The target was a DUF6378 domain-containing protein from Pasteurellaceae.

Target sequence: MTTKTNEILNQWQSTYGEFDATAKVSQEIKSTIDKHSESLNARQREALEMIATKMARILTGDPVYKDNWQDIAGYALLGGDLYSSSSIEKGMIKGRLE

Starting minibinder sequence: VSRRERLLRFLRREARHLERLFRYFRESVASSGAESPEDYEAVDRFLRRNIEQLQERIRIVEKLQ

Structure prediction before any mutation:
């Protein structure tokens, strides 16, 4: 590696650490999901895997900021197919996604 | 395999999950006959925000070669 490449790598090492920590925690949660997923259809599995990554961001990052919590709600709505339900539940879904 | 490559594999797999969820969403809306542009737009905004965030993370990691 060149000297310039080493400097860039050092400057981004903190960003790598954050992304890598999140990925490791996400994969731990996903391993548990996989062990218990026999009764899940493909949509449910995909939604839970995205939820696992958002949980990992909360656990390894800033739990005060609401974006990760809002994303969990969004993926739950997709996994549960709640956006195709009655008008009352659709109104709840829109409020959660805003 | 390098840390960079492992992280890129993880992020790209996340993008494939998101693409599949978007397909499932469109299929469900089409079959249910959903009529409200506002409901569709809220979910579309949510998915777009997540896709853009994920693409930005991929770009950041790719710049470190």
């Amino acid at each position: 590696m060149t000297t310039k490449t080493n400097e860039i790598l050092n400057q981004w090492q903190s960003t790598y650490g954050e992304f890598d920590a999140t990925a490791k925690v996400s994969q731990e949660i996903k391993s548990t999901i996989d062990k218990h997923s026999e009764s899940l259809n493909a949509r449910q599995r995909e939604a839970l895997e995205m939820i696992a990554t958002k949980m990992a961001r909360i656990l390894t990052g800033d739990p005060v900021y609401k974006d990760n919590w809002q994303d969990i709600a969004g993926y739950a709505l997709l996994g549960g197919d709640l956006y195709s339900s009655s008008s009352i539940e659709k109104g709840m879904i829109k409020g959660r996604l805003e | 395999v390098s840390r960079r490559e492992r992280l890129l594999r993880f992020l790209r797999r996340e993008a494939r999950h998101l693409e599949r969820l978007f397909r499932y969403f469109r299929e469900s809306v089409a079959s249910s006959g959903a009529e409200s542009p506002e409901d569709y737009e809220a979910v579309d905004r949510f998915l777009r925000r997540n896709i853009e965030q994920l693409q930005e993370r991929i770009r950041i990691v790719e710049k470190l070669q």

All structures were computed rather than measured, as was every judgement that a mutation strengthened, weakened or preserved binding.

## Variant 1

E14A+D39G+L47F+L64I altered both binder helices and the terminal loop. E14 had formed a salt bridge with target K30 and a hydrogen bond with T53. D39 had paired with target K94, L47 had contacted target L78, and L64 had rested against target I8 and W12.

The mutant looked like a step backward in the predictions, and the starting design remained the current lead. The complex could not be modelled reliably, so the loss of polar partners was only a possible cause.

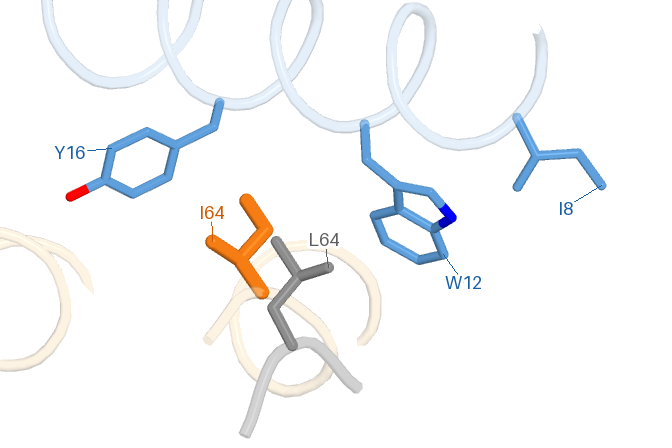
L64I near target I8, W12 and Y16, with the old side chain gray, the new one orange and target residues blue. The close-ups each come from a single predicted structure, whose polar contacts are dashed; the text counts only contacts that most of the models share.

## Variant 2

E14N+R57E+L64M revisited binder positions 14 and 64 and reversed the charge of binder R57, which lay close to the target's own R57.

The variant kept its predicted affinity and was not adopted. N14 hydrogen-bonded to target K30 and T53, and E57 formed a salt bridge with target R57, but M64 made no lasting contact. Relief of charge repulsion may have been offset by losses elsewhere.

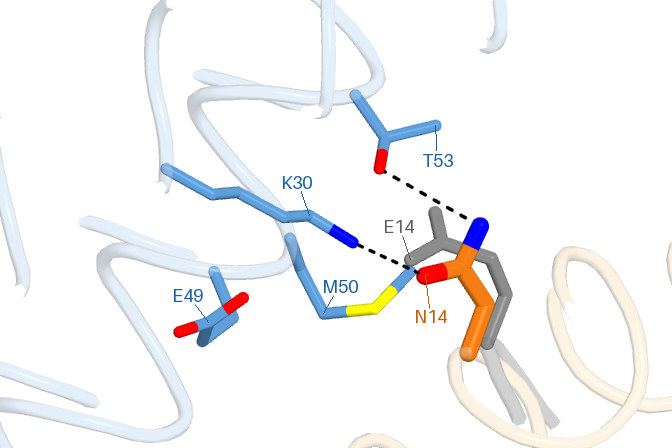
E14N with target K30, E49, M50 and T53.

## Variant 3

S32W+Q53E changed a position in each binder helix, neither of which had consistently touched the target.

The binder was predicted to grip the target about as well as before, and the lead stood. W32 reached target Y83 and E53 paired with target K54 and R57, while binder R49 lost its salt bridge to target D71. The added contacts brought no evident net benefit.

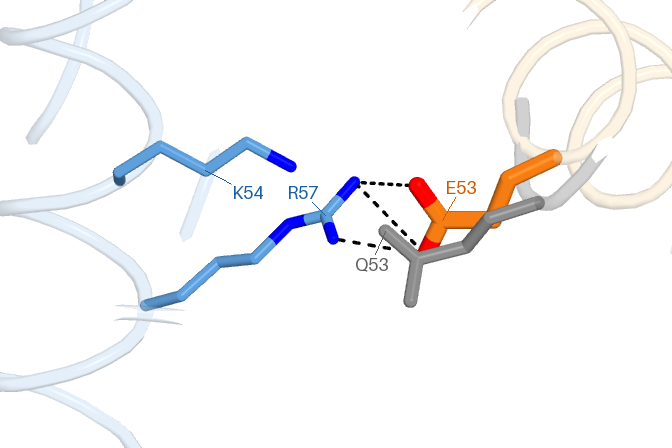
Q53E with target K54 and R57.

## Variant 4

L21V+F46R replaced two hydrophobic binder residues. L21 in the first helix had contacted target E46, A47 and Y75, and F46 in the second had covered target D71, G74, Y75, L78 and L97.

In the model, the binder appeared to bind less tightly, and both mutations were discarded. No dependable pose emerged. Shortening the leucine or placing a charge on a largely nonpolar patch could each have disturbed packing.

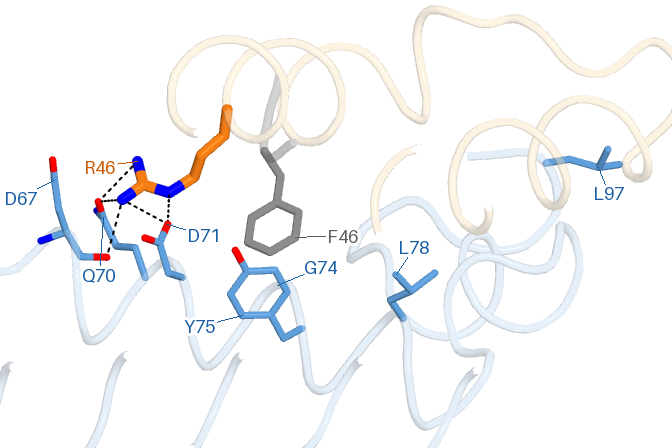
F46R with target D67, Q70, D71, G74, Y75, L78 and L97.

## Variant 5

R20K+R49K exchanged binder arginines that had formed salt bridges with target E46 and D71, respectively.

The variant was predicted to match the current lead and was set aside. Both bridges survived, suggesting that either positive side chain could serve.

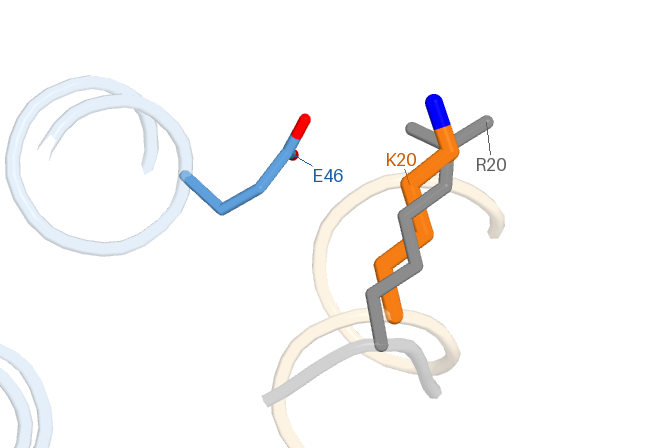
R20K with target E46.

## Variant 6

L11F+R13Q lay in the binder's first helix, where L11 had made no stable target contact and R13 had paired with target E49.

This variant gave a predicted affinity gain and became the lead. F11 reached target F19, whereas Q13 gave up the salt bridge. The new aromatic packing plausibly outweighed that loss, although neither mutation was tested alone.

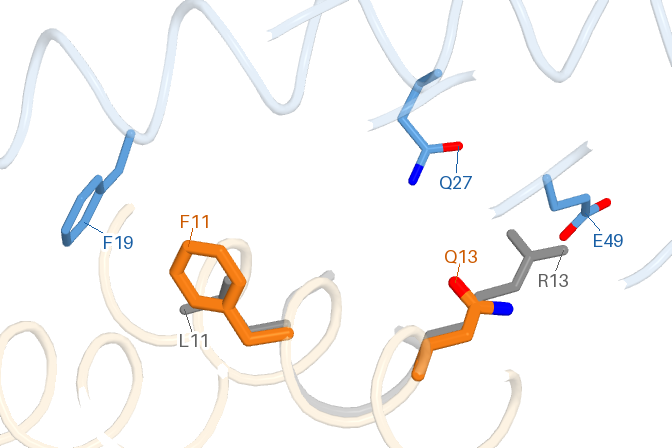
R13Q and L11F with target F19, Q27 and E49.

## Variant 7

V43A+Q53E altered the binder's second helix. In the current lead, V43 contacted target L78, and Q53 only grazed target K54, R57 and D71.

The mutant looked like an improvement in the predictions, and both mutations were carried forward. A43 lay against target Y83, and E53 paired with target K54 and R57 despite the nearby acid D71. Charge complementarity may have helped, but Q53E had brought no gain in variant 3, so its partner mutation or the changed background probably mattered.

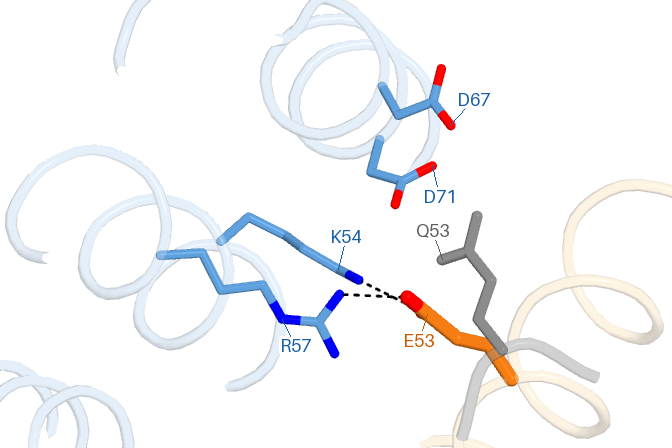
Q53E with target K54, R57, D67 and D71.

## Variant 8

R6Q+F46S affected binder R6, which paired with target D20 while lying near K24, and binder F46, which covered target D71, G74, Y75 and L78.

The variant lost a great deal of predicted affinity and was rejected. Neither new residue held a target contact, and the pose shifted. Serine could not fill the space left by the ring, a likely cause consistent with variant 4, though the lost salt bridge may have contributed.

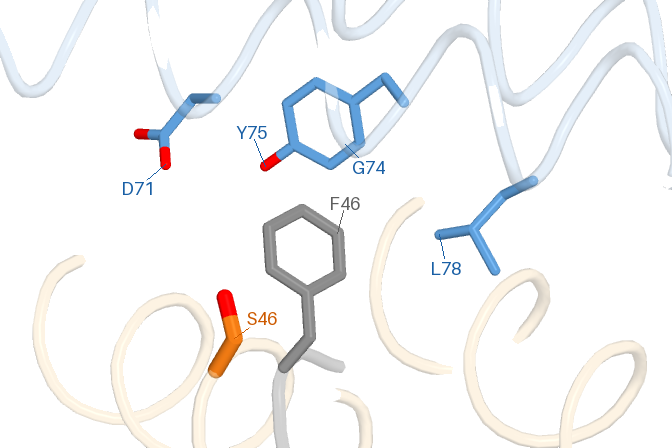
F46S with target D71, G74, Y75 and L78.

## Variant 9

R57V+I60L changed second-helix binder residues that both contacted target F19. Binder R57 also remained close to target R57.

The binder was predicted to grip the target less well, leaving the lead unchanged. V57 touched target W12 and F19, L60 contacted target I8 instead of F19, and binder R3, R4 and L7 all lost target Y16. This rearrangement may have cost more than removing the repulsion gained.

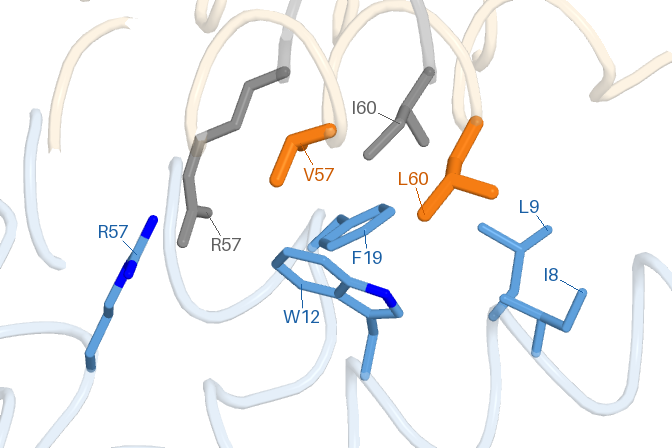
R57V and I60L with target I8, L9, W12, F19 and R57.

## Variant 10

L21V+L64F shortened binder L21, which contacted target E46, A47 and Y75, and enlarged the loop residue L64, now beside target Y16.

The modelled binder appeared to bind less tightly and was not retained. V21 exchanged target A47 for L78, and F64 stayed against target Y16. Binder R4 and S28 lost hydrogen bonds to target Y16 and R43, respectively. As in variant 4, the shorter, β-branched valine may have fitted poorly.

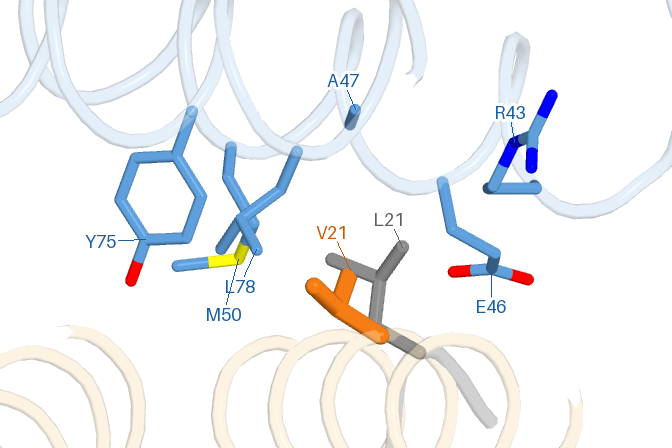
L21V with target R43, E46, A47, M50, Y75 and L78.

## Variant 11

R4L+D39L+N50F made three polar binder positions hydrophobic. R4 had formed a backbone hydrogen bond with target Y16, D39 had touched target Y83, and N50 had hydrogen-bonded to target Y75.

The variant was predicted to fall far short of the current lead and was discarded. The pose shifted, placing L4 against target L9, L39 against target L77, L82 and Y83, and F50 against target K54 and Y75. Binder R3 lost its salt bridge to target D20. Nonpolar contacts apparently could not replace the polar ones that had oriented the helices.

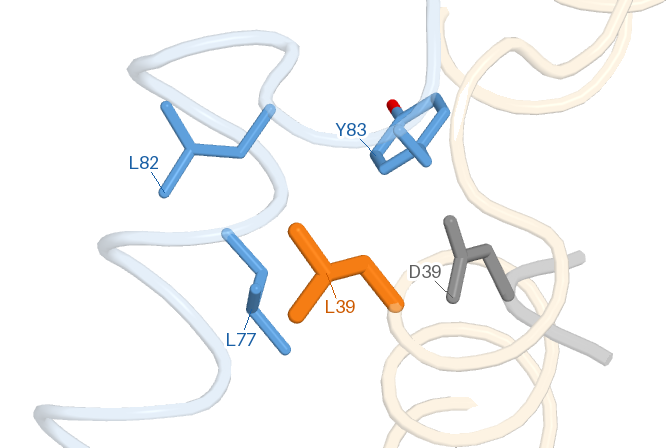
D39L with target L77, L82 and Y83, the old binder being superposed on the new pose.

## Variant 12

R3E+R4N+L18A+L21F lay along the binder's first helix. R3 had paired with target D20, R4 had bonded to target Y16, L18 had contacted target M50 and Y75, and L21 had met target E46, A47 and Y75.

A large affinity loss was predicted, and the lead was kept. No trustworthy complex was obtained. An acid facing target D20, a cavity at binder position 18 and crowding at 21 were all possible causes.

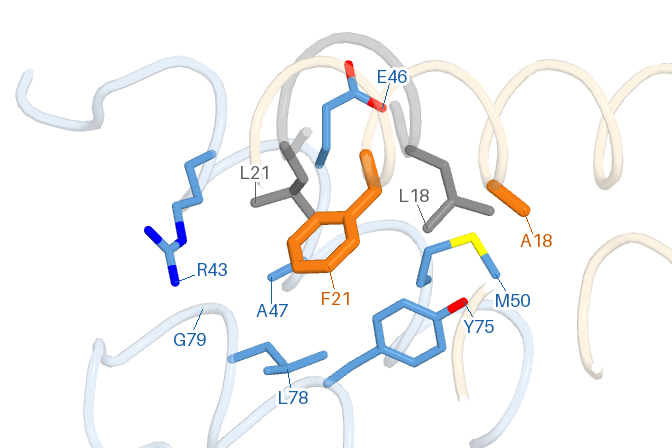
L21F and L18A with target R43, E46, A47, M50, Y75, L78 and G79.

## Variant 13

R4K+E14N+L18A+Y24A again changed binder R4 and L18. It also replaced E14, which contacted target K30, M50 and T53, and Y24, which lay along target A42, R43 and E46.

The mutant looked like a setback in the predictions and was dropped. K4 touched target Y16 without the hydrogen bond, and N14 bonded to target K30 and T53. A18 scarcely reached target M50 and Y75, while A24 retained only target R43. The truncations probably left too little packing.

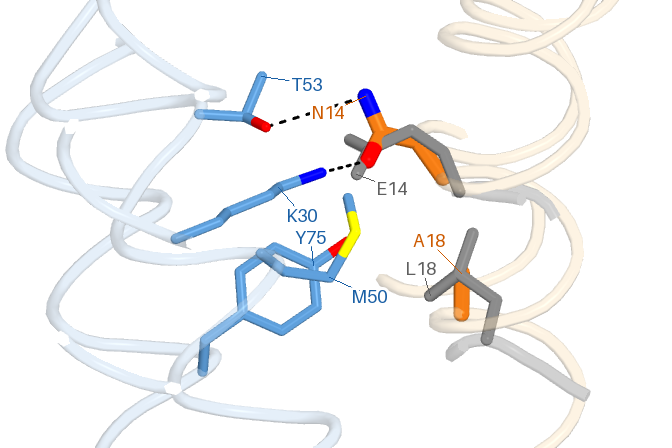
E14N and L18A with target K30, M50, T53 and Y75.

## Variant 14

R4K+F10Y+E14N repeated two of those mutations and added a hydroxyl to binder F10, which rested against target A23, S26 and Q27.

The variant gained predicted affinity and became the lead. Y10 preserved that packing and hydrogen-bonded to target S26, a plausible but unisolated source of the gain. K4 touched target Y16, and N14 contacted target K30 and M50. Since R4K+E14N was compatible with improvement, the alanines were the likelier liability in variant 13.

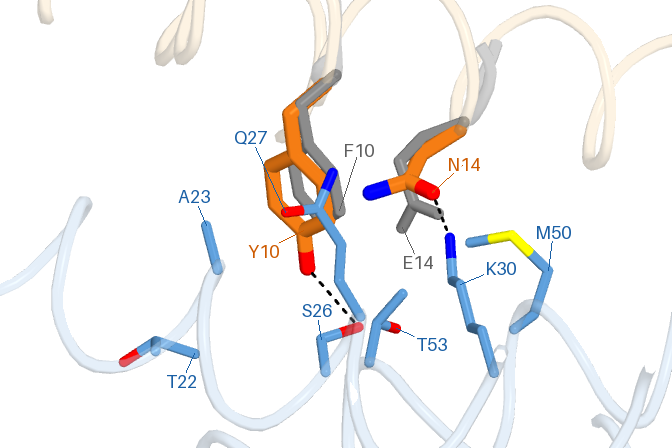
F10Y and E14N with target T22, A23, S26, Q27, K30, M50 and T53.

## Variant 15

F25V+S28K+A42R+L64M spanned the binder. F25 had contacted target L78 and Y83, S28 had brushed target R43 and D81, A42 had lacked a stable partner, and L64 had touched target W12 and Y16.

The binder was predicted to grip the target better, and all four mutations were retained. V25, K28 and R42 only skimmed target L78, D81 and Y83, respectively, while M64 kept target Y16. These contacts did not explain the gain, although binder I60 newly contacted target W12 and formed a backbone hydrogen bond with Y16.

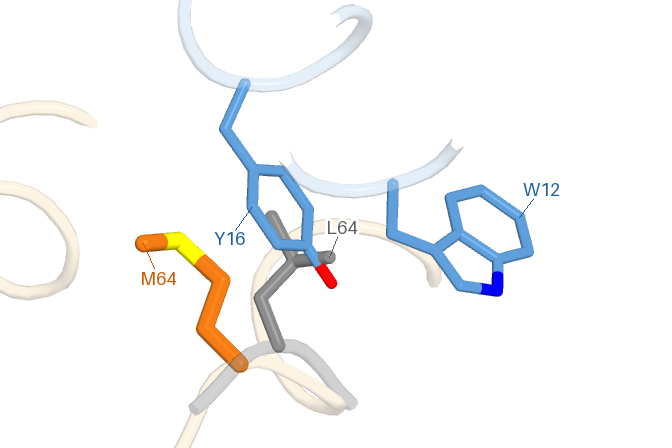
L64M with target W12 and Y16.

## Variant 16

Y40F+N50Q altered the binder's second helix, where Y40 touched target Y83 and N50 hydrogen-bonded to target K54 and Y75.

In the model, the binder appeared to bind just as tightly, and the lead stayed. F40 lost its contact, while Q50 kept the hydrogen bonds and added another to target D71. The effects may have cancelled.

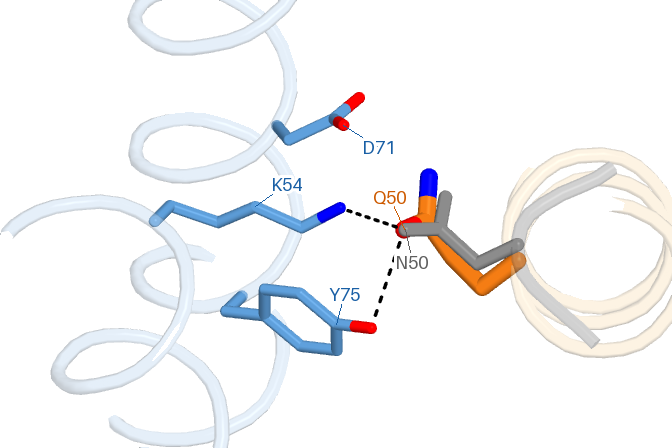
N50Q with target K54, D71 and Y75.

## What the predictions favored

Variant 15 was the best design overall, predicted to bind far better than the start through a confidently modelled interface.

Final sequence: VSRKERLLRYFRQNARHLERLFRYVREKVASSGAESPEDYERADRFLRRNIEELQERIRIVEKMQ

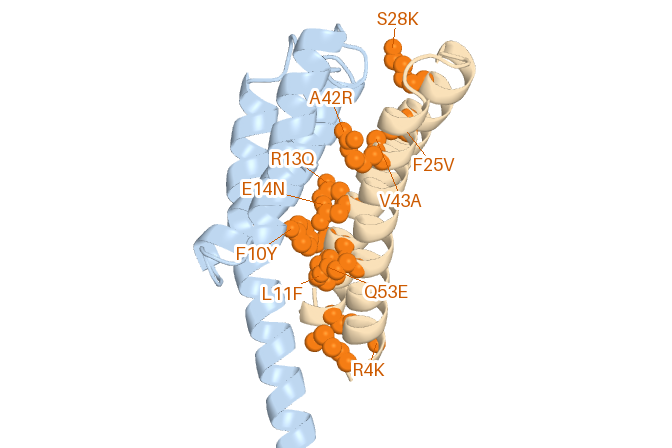
The final complex, with the target pale blue, the binder pale orange and side chains that differ from the start shown as orange spheres.

The predictions favored two hydrophobic clusters, although no mutation was tested singly. Binder L18, L21, F46 and L47 covered the region around target M50, Y75 and L78, where leucines and an aromatic ring suited the surface. Binder L7, F11, I60 and V61 gathered around target F19, with M64 beside target Y16.

Around these clusters, the favored binder placed positive side chains at 3 and 6 for target D20 and at 20 for target E46, with an acid at 53 for target R57. It used tyrosine at 10 for target S26, and amides at 14 and 50 for target K30 and Y75, respectively. Binder R13 and F25 were dispensable.

The predictions argued against combinations that shrank binder L18 or Y24, resized L21, made F46 polar, replaced R57 and I60 together, or exchanged polar anchors such as N50 for hydrophobic residues.